# Side-chain changes in a minibinder against a DUF2188 domain-containing protein

The binder covers a mixed surface of strands, loops and helices on its target, a DUF2188 domain-containing protein from Synechococcaceae. Valine, leucine and aromatic side chains offer nonpolar contact there, while aspartates offer partners for hydrogen bonds and salt bridges. The 94-residue minibinder meets this surface mainly with its strands.

Target sequence: MTYTVISHDAWGSADVGSFASLEQAREVFQALQNDRWFLADGSVRGLSIVQQTSGSEPCTVERFSFPHT

Starting binder sequence: HRLRARIYFSKDVDRDELLEAIKEELSENFGVDKDKVKVEEFYIRELVGVLISSGSFTYEDKDGNKKKIFVHGFGNNLSEDESENYIDIYAYLQ

Backbone model:
């Protein structure tokens, strides 16, 4: 079981990192929510945490959307 | 237009080497003059085993207009192969 933090932008997504626990993924997820460059870059739309369990479809367990300007 | 590039480094992240590599990638992929790409701010941190970099750059286009580029970078989760380091950078040209 892994948790992947994904950054979403206007053109697709980027894998930030994968972690063994939700707690680890949340630490990165929350830090990026307050990152000044992510907040300033209008191309970055949001973040998510996706849980991957062996043999299962990926499941989004947390989402965050950056404010629009 | 989005740039995605993977930059490898040998052992420790050298900030100046990474900045030069980013400028080279911007020049090659977006057609901007490398000498006109300037860094405003750039930092690298490690968080939960992932290298994270963020920064802002300016460049001057062919018409003399100053533009801003945000760059975000995410390194591999260092695990059992700690001798291989890379960072994937993402940038958007306005």
């Amino acid at each position: 079981m892994t948790y992947t933090v994904i950054s979403h932008d206007a053109w697709g997504s980027a894998d930030v990192g994968s972690f063994a626990s939700l707690e680890q993924a949340r630490e990165v997820f929350q830090a990026l929510q307050n990152d000044r460059w992510f907040l300033a870059d209008g191309s970055v739309r949001g973040l998510s945490i996706v849980q991957q369990t062996s043999g299962s479809e990926p499941c989004t367990v947390e989402r965050f959307s950056f404010p629009h300007t | 237009h989005r740039l995605r590039a993977r930059i490898y480094f040998s052992k420790d992240v050298d900030r100046d080497e990474l900045l030069e590599a980013i400028k080279e990638e911007l020049s090659e992929n977006f057609g901007v003059d490398k000498d006109k790409v300037k860094v405003e701010e750039f930092y690298i941190r490690e968080l939960v085993g992932v290298l994270i970099s963020s920064g802002s750059f300016t460049y001057e286009d062919k018409d003399g207009n100053k533009k801003k580029i945000f760059v975000h970078g995410f390194g591999n989760n260092l695990s059992e192969d700690e001798s291989e380091n890379y960072i994937d950078i993402y940038a958007y040209l306005q």

All structures and outcomes here are computed predictions, and none has been confirmed by experiment. Each variant is made from the template, meaning the best design so far. Target residues are always marked as such, and all others belong to the binder.

## 1. Phe74 to Lys, Gly75 to Tyr, Asn77 to Thr

This variant is predicted to bind far worse and is dropped. In the template, Phe74 rests against target Ala14, Val16 and Phe38, while Gly75 and Asn77 make no lasting contact. The variant cannot be placed reliably on the target. A charged lysine in a nonpolar patch is a plausible cause, though the three changes are not separated.

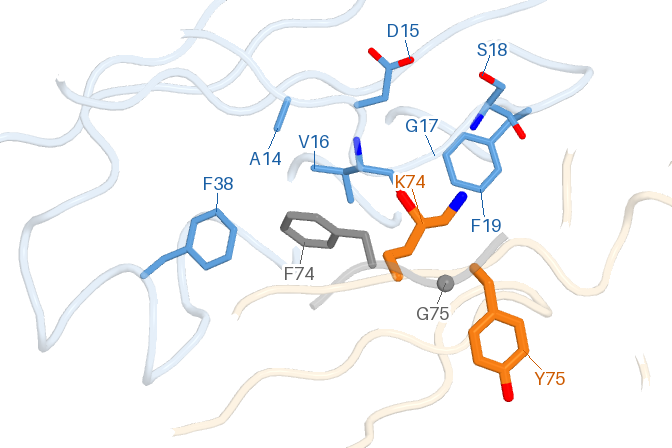
Phe74 to Lys and Gly75 to Tyr near target Ala14, Val16 and Phe38, with old side chains gray, new ones orange and target residues blue. Each close-up shows one of several predicted models, with close polar atoms joined by dashes; the discussion ignores those that don't recur across predictions.

## 2. Val50 to Phe

The Phe50 variant is modelled as a much worse binder than the template. Valine touches target Phe19, and phenylalanine additionally reaches target Val16, Gly17 and Val28, while nearby Val48 loses target Val28. The rigid ring may be too bulky to fit without disturbing its neighbours, despite its wider reach.

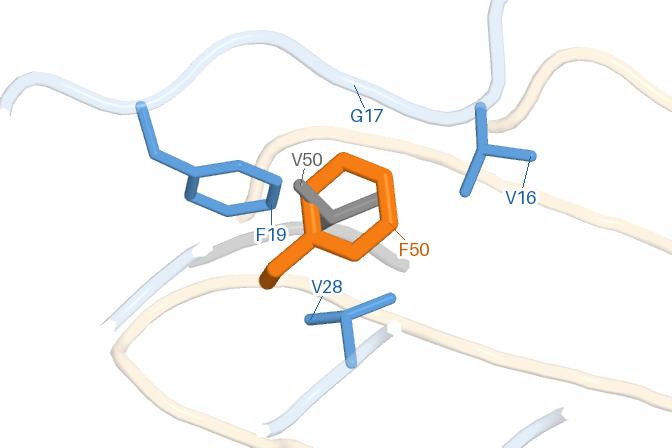
Val50 to Phe beside target Val16, Gly17, Phe19 and Val28.

## 3. Tyr92 to Asn

With asparagine at position 92, predicted affinity holds about steady, and the template stays. Asparagine keeps the tyrosine's hydrogen bond to target Asp9 and its contact with target Trp11, and adds a hydrogen bond to target Ser43. This may offset the lost packing against target Asp9.

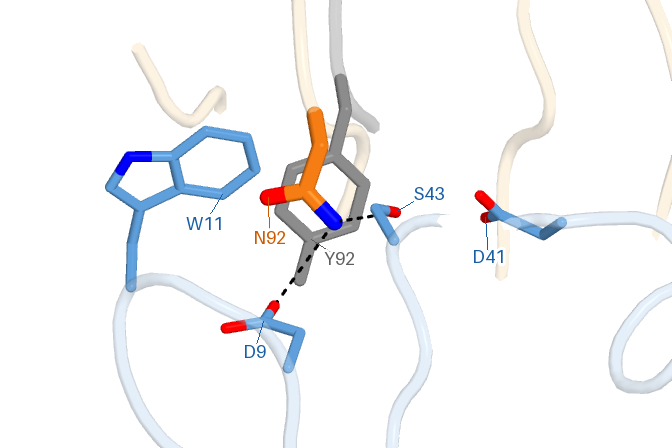
Tyr92 to Asn among target Asp9, Trp11, Asp41 and Ser43.

## 4. Tyr43 to Ser, Ser54 to Met, Phe70 to His

These changes are computed to be unfavorable and are discarded. Ser43 loses the tyrosine's hydrogen bond to target Asp35 and its contact with target Trp37. Met54 spreads over target Asp35, Trp37 and Phe38. His70 leaves target Ala40 and hydrogen-bonds to target Asp41, but His72 loses its own bond to that residue. The new contacts apparently fail to repay the losses.

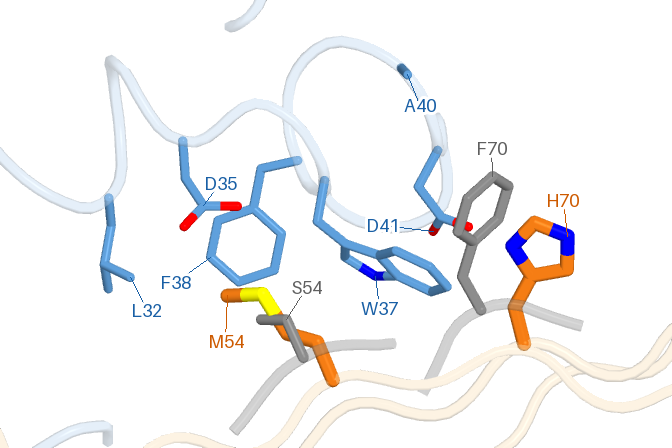
Ser54 to Met and Phe70 to His near target Asp35, Trp37, Phe38 and Asp41.

## 5. Leu47 to Tyr, Val48 to Asp, Gly55 to Ala

This set is expected to impair binding and is not kept. Tyr47 gains a hydrogen bond to target Asp35, and position 55 still only grazes target Trp37. Asp48 gives up the valine's contacts with target Phe19, Gln24, Glu27 and Val28, and its short side chain holds a negative charge near target Glu27. That may contribute, as may the loss of the salt bridge from Arg2 to target Asp9.

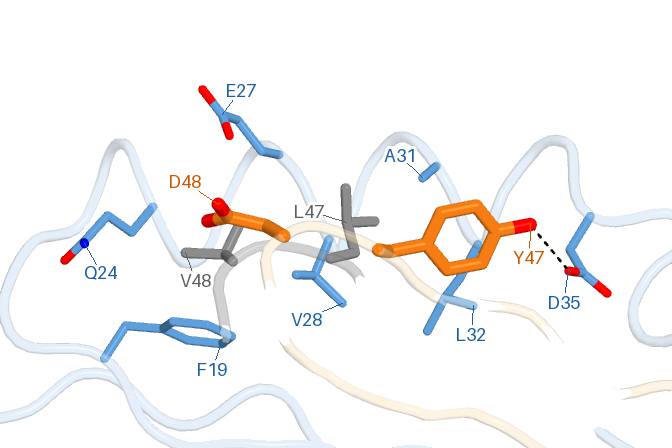
Val48 to Asp and Leu47 to Tyr near target Phe19, Glu27, Val28 and Asp35.

## 6. Ser56 to Leu

For the Leu56 variant, the predicted strength of binding grows, and it becomes the template. Serine hardly reaches target Trp37, whereas leucine lies against it, probably burying more of the large nonpolar indole. Nearby, Glu41 gains a hydrogen bond to the same tryptophan, Tyr43 settles against target Asp35, and Ser54 meets target Phe38.

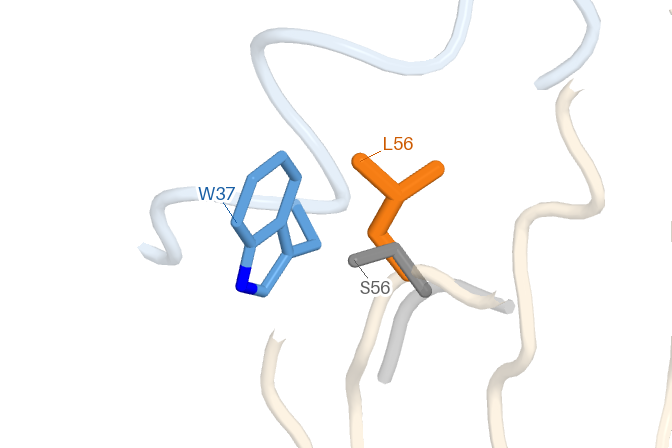
Ser56 to Leu beside target Trp37.

## 7. Val50 to Phe, Gly55 to Ala, Leu56 to Ser, Tyr90 to Arg

This variant is dropped, with far weaker predicted binding. Phe50 again extends to target Gly17, Ser56 withdraws from target Trp37, and Ala55 has no stable contact. Arg90 hydrogen-bonds to target Ser7 and the backbone of target Asp15, while Arg2 loses its salt bridge. The earlier single changes make Phe50 and the removal of Leu56 the likeliest causes.

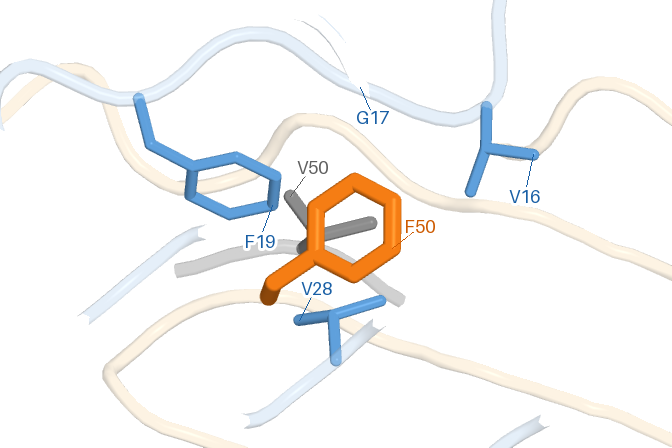
Val50 to Phe among target Val16, Gly17, Phe19 and Val28.

## 8. Arg45 to Tyr, Leu47 to Val, Val50 to Leu, Tyr92 to His

The variant is modelled as a better binder than the template, and all four changes are carried forward. Tyr45 replaces a salt bridge to target Asp35 with a hydrogen bond, and Val47 touches target Glu27 as well as target Val28. Leu50 extends from target Phe19 to target Val16 and Val28, possibly filling the space without the strain of a ring. His92 hydrogen-bonds to target Asp9, Asp41 and Ser43, where tyrosine bonded only to the first. No single change can take the credit.

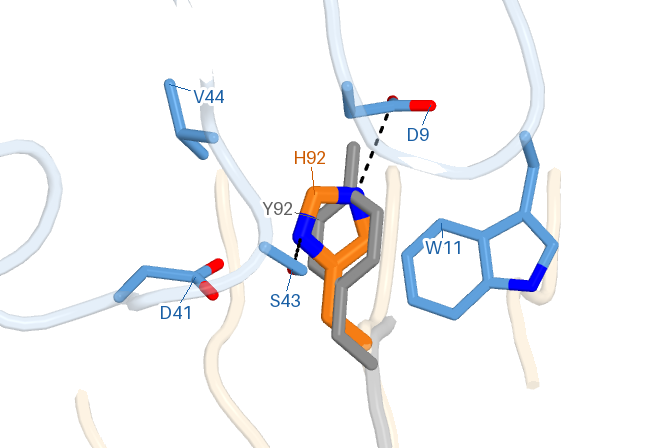
Tyr92 to His among target Asp9, Trp11, Asp41 and Ser43.

## 9. Ser54 to Trp, Phe70 to Asn, Phe74 to Trp

Under these changes, predicted affinity goes down sharply, and the template stays. Trp54 loses the serine's hydrogen bond to target Asp35. Asn70 bonds to target Asp41 but abandons target Trp37 and Ala40, and Trp74 trades target Leu32 for target Ser7 and the backbone of target Asp15. Leu56 also comes off target Trp37, which suggests a broad disruption of nonpolar packing.

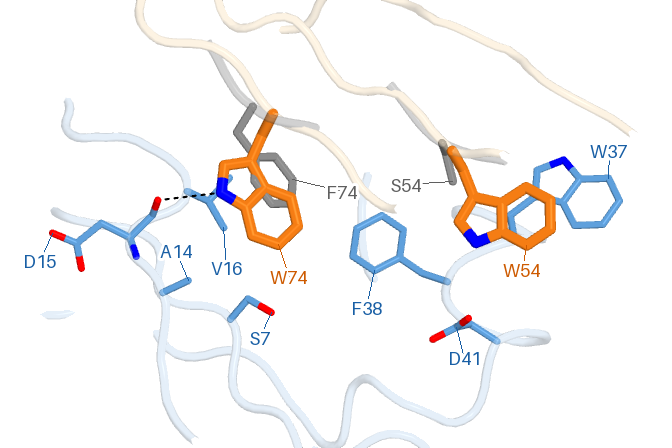
Phe74 to Trp and Ser54 to Trp near target Ser7, Val16, Trp37 and Phe38.

## 10. Val48 to Ala, Lys67 to Arg, Tyr90 to Ile

Together these have essentially no computed effect and are not adopted. Ala48 keeps target Phe19 and Gln24 but no longer reaches target Glu27. Position 67 has no consistent contact either way. Ile90 only brushes target Ser7, Asp9 and Ala14, where tyrosine rested on the alanine, so the contacts given up appear dispensable.

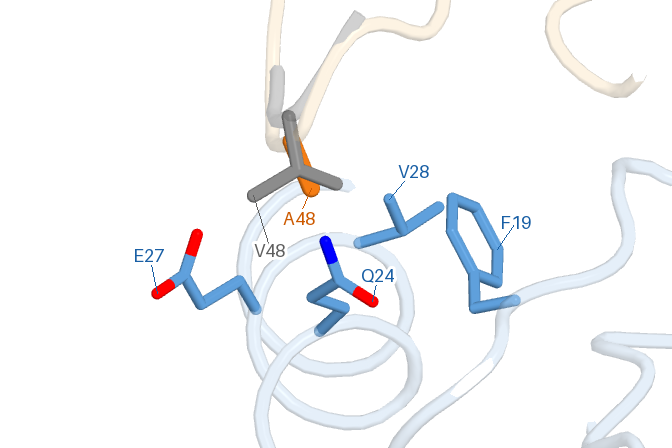
Val48 to Ala near target Phe19, Gln24, Glu27 and Val28.

## 11. Tyr90 to Ile

Alone, this change is expected to make no real difference to binding, and the template keeps tyrosine. Contact with target Ala14 again loosens, His92 moves against target Ser43, and Arg2 loses its packing against target Asp9. The aromatic ring at position 90 seems to contribute little.

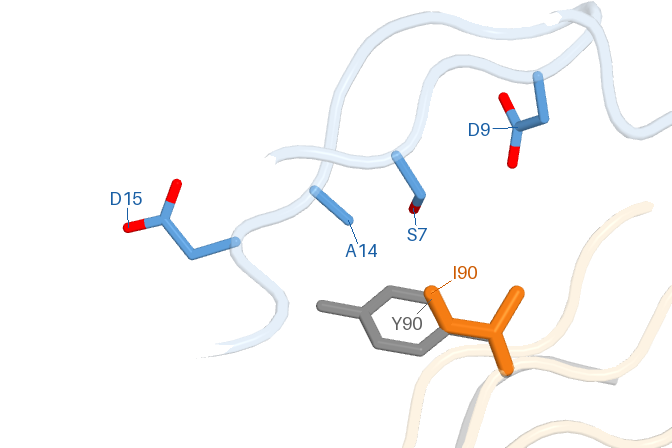
Tyr90 to Ile near target Ser7, Asp9, Ala14 and Asp15.

## 12. His1 to Ser, Val32 to Ile, Tyr90 to Ile

For this variant, modelled binding strengthens, and all three changes enter the template. Position 1 only skims target Trp11 before and after, and position 32 lies in a loop with no lasting target contact. Ile90 behaves as it does alone, where it brings no gain. The contacts do not explain the improvement.

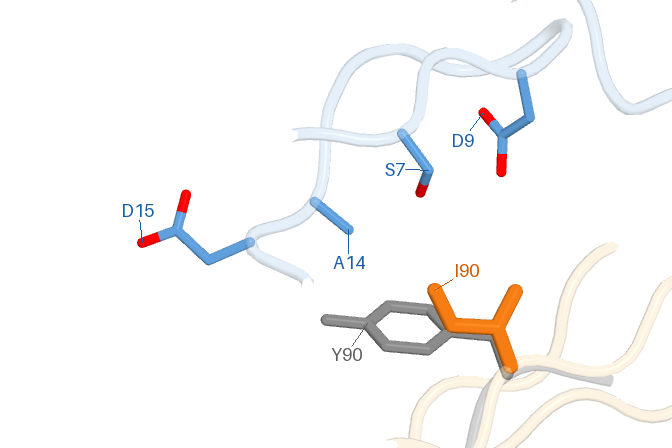
Tyr90 to Ile beside target Ser7, Asp9, Ala14 and Asp15.

## 13. Arg2 to Lys, Leu50 to Phe, Gly55 to Ala, Leu56 to Ser

The variant is predicted to bind far worse and is dropped. Lys2 keeps the positive charge but not the salt bridge to target Asp9. Phe50 once more reaches target Gly17, and Val48 loses target Phe19. Ala55 remains marginal, while Ser56 still touches target Trp37 with a smaller side chain. Phe50 is the leading suspect, given its large effect alone.

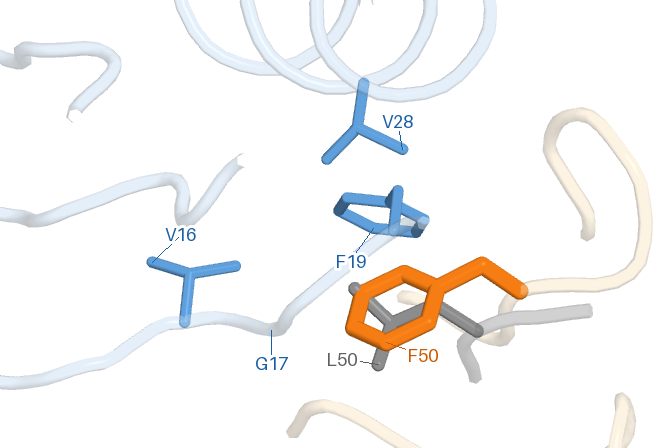
Leu50 to Phe beside target Val16, Gly17, Phe19 and Val28.

## 14. Val48 to Glu

The Glu48 variant is computed to be about as good a binder as the template, which stays. Like valine, glutamate lies against target Phe19, Gln24 and Glu27. A negative charge is therefore tolerated in this loop. Unlike the aspartate of variant 5, the longer chain may supply packing while holding its carboxylate clear.

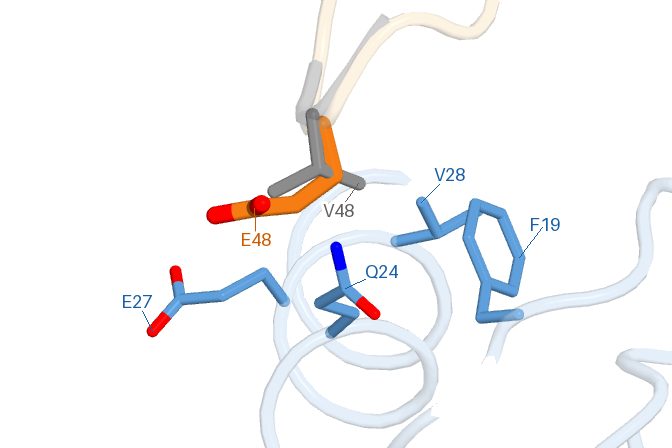
Val48 to Glu near target Phe19, Gln24 and Glu27.

## 15. Val48 to Gln

With glutamine here, predicted affinity is about level, and valine is retained. The contacts with target Phe19, Gln24 and Glu27 persist. Glutamine is close to glutamate in shape but neutral, so their similar outcomes suggest that charge matters little at this side-chain length.

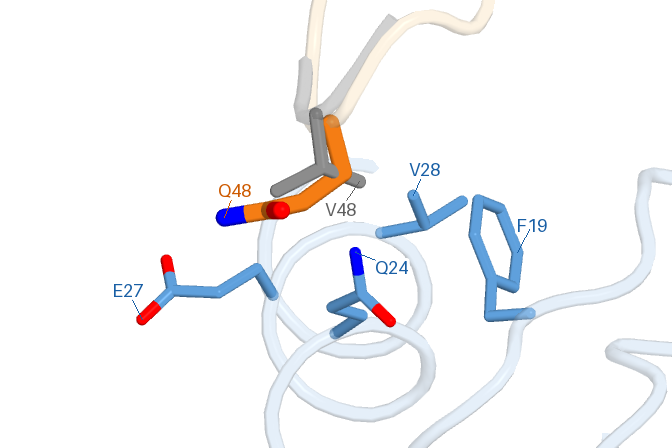
Val48 to Gln near target Phe19, Gln24 and Glu27.

## 16. Ser54 to Asn

This change has no appreciable computed effect and is not kept. Asparagine preserves the serine's hydrogen bond to target Asp35 and also leans against that residue, while His72 shifts its packing from target Trp37 to target Asp41. Either small polar side chain appears to serve.

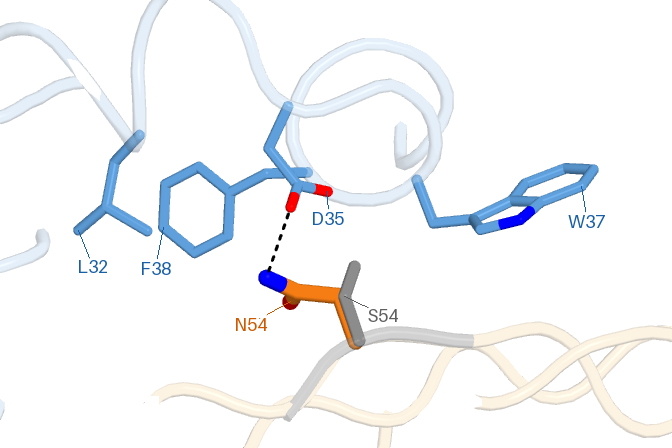
Ser54 to Asn near target Leu32, Asp35, Trp37 and Phe38.

## 17. Tyr43 to His, Val47 to Lys, Gly55 to Trp

These changes are expected to impair binding severely and are discarded. His43 loses the tyrosine's hydrogen bond to target Asp35 and scarcely reaches target Trp37, to which Glu41 no longer hydrogen-bonds. Lys47 leaves target Glu27 and Val28 for target Ala31. Trp55, for all its size, only grazes target Trp37. The losses at positions 43 and 47 are plausible causes, although neither is isolated.

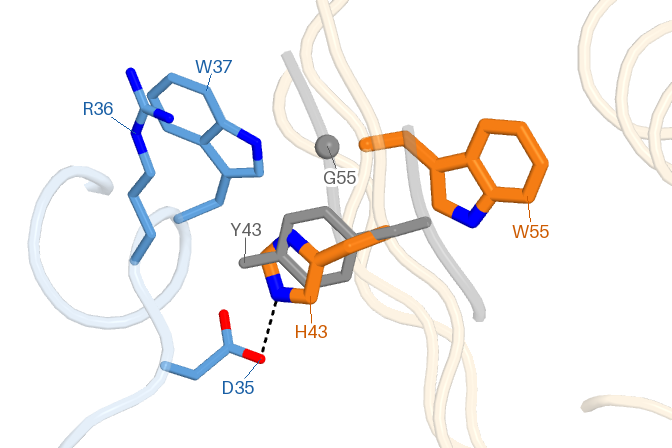
Tyr43 to His and Gly55 to Trp near target Asp35, Arg36 and Trp37.

## 18. Ile90 to Met

For the Met90 variant, the predicted strength of binding persists, and the template is unchanged. Methionine brushes target Ser7, Asp9 and Phe38 as lightly as isoleucine brushes target Ser7, Asp9 and Ala14. This fits a position at the margin of the interface.

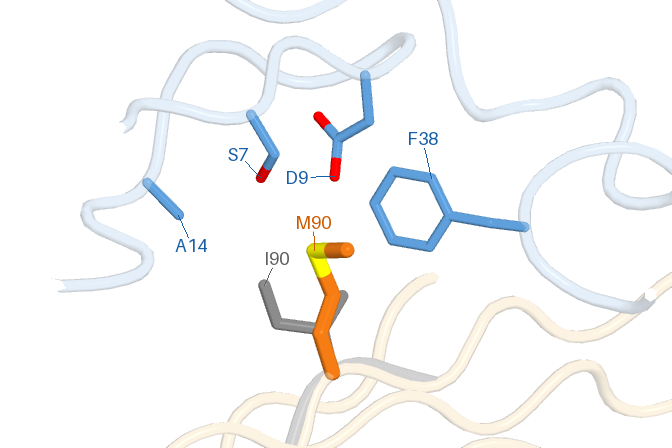
Ile90 to Met near target Ser7, Asp9, Ala14 and Phe38.

## 19. Ser1 to Met, Arg2 to Asn, Ser54 to Met, Gly55 to Met

This variant is predicted to bind worse and is dropped. Neutral Asn2 still touches target Trp11 but cannot form the salt bridge to target Asp9. Met54 exchanges a hydrogen bond to target Asp35 for packing against target Asp35 and Phe38, and Phe74 loses the latter. Met1 and Met55 add no firm contact. The missing polar interactions may account for the decline.

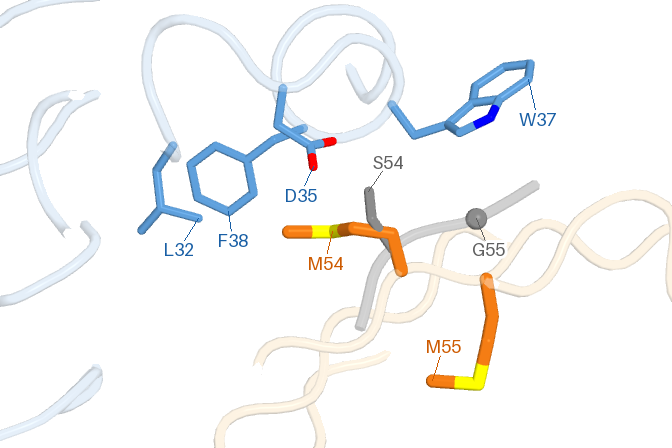
Ser54 to Met and Gly55 to Met near target Leu32, Asp35, Trp37 and Phe38.

## The final design and what the target favors

The best design is variant 12, which is predicted to bind far better than the start and has a confidently modelled interface. It carries His1 to Ser, Val32 to Ile, Arg45 to Tyr, Leu47 to Val, Val50 to Leu, Ser56 to Leu, Tyr90 to Ile and Tyr92 to His.

Final binder sequence: SRLRARIYFSKDVDRDELLEAIKEELSENFGIDKDKVKVEEFYIYEVVGLLISSGLFTYEDKDGNKKKIFVHGFGNNLSEDESENYIDIIAHLQ

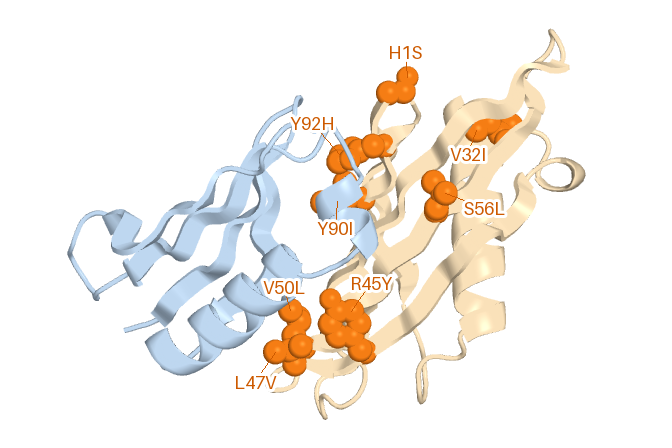
The final complex, with the target pale blue, the binder pale orange and the side chains that differ from the start as orange spheres.

The predictions favor a binder that surrounds target Trp37, here with Glu41, Tyr43, Leu56, Phe70 and His72. Leucine at position 56 is the only gain traced to a single change. Across the nonpolar patch of target Val16, Phe19, Val28, Leu32 and Phe38, the favored design has aliphatic side chains at positions 47, 50 and 52 and phenylalanine at 74.

They also favor polar partners for the target's charged residues. Arg2 pairs with target Asp9, and Glu41 with target Arg36. Tyr43, Tyr45 and a small polar residue at 54 hydrogen-bond to target Asp35, His72 bonds to target Asp41, and His92 links target Asp9 and Asp41. The margins are more permissive: position 48 accepts Val, Ala, Glu or Gln, and position 90 accepts Tyr, Ile or Met.

The clearest thing to avoid is phenylalanine at position 50, which touches more of the target yet greatly weakens predicted binding. Replacements of Arg2, Tyr43, Phe70, Phe74 or Gly55, large side chains at 47 or 54, aspartate at 48 and arginine at 90 appear only in poorer variants, but always alongside other changes, so their individual costs remain uncertain.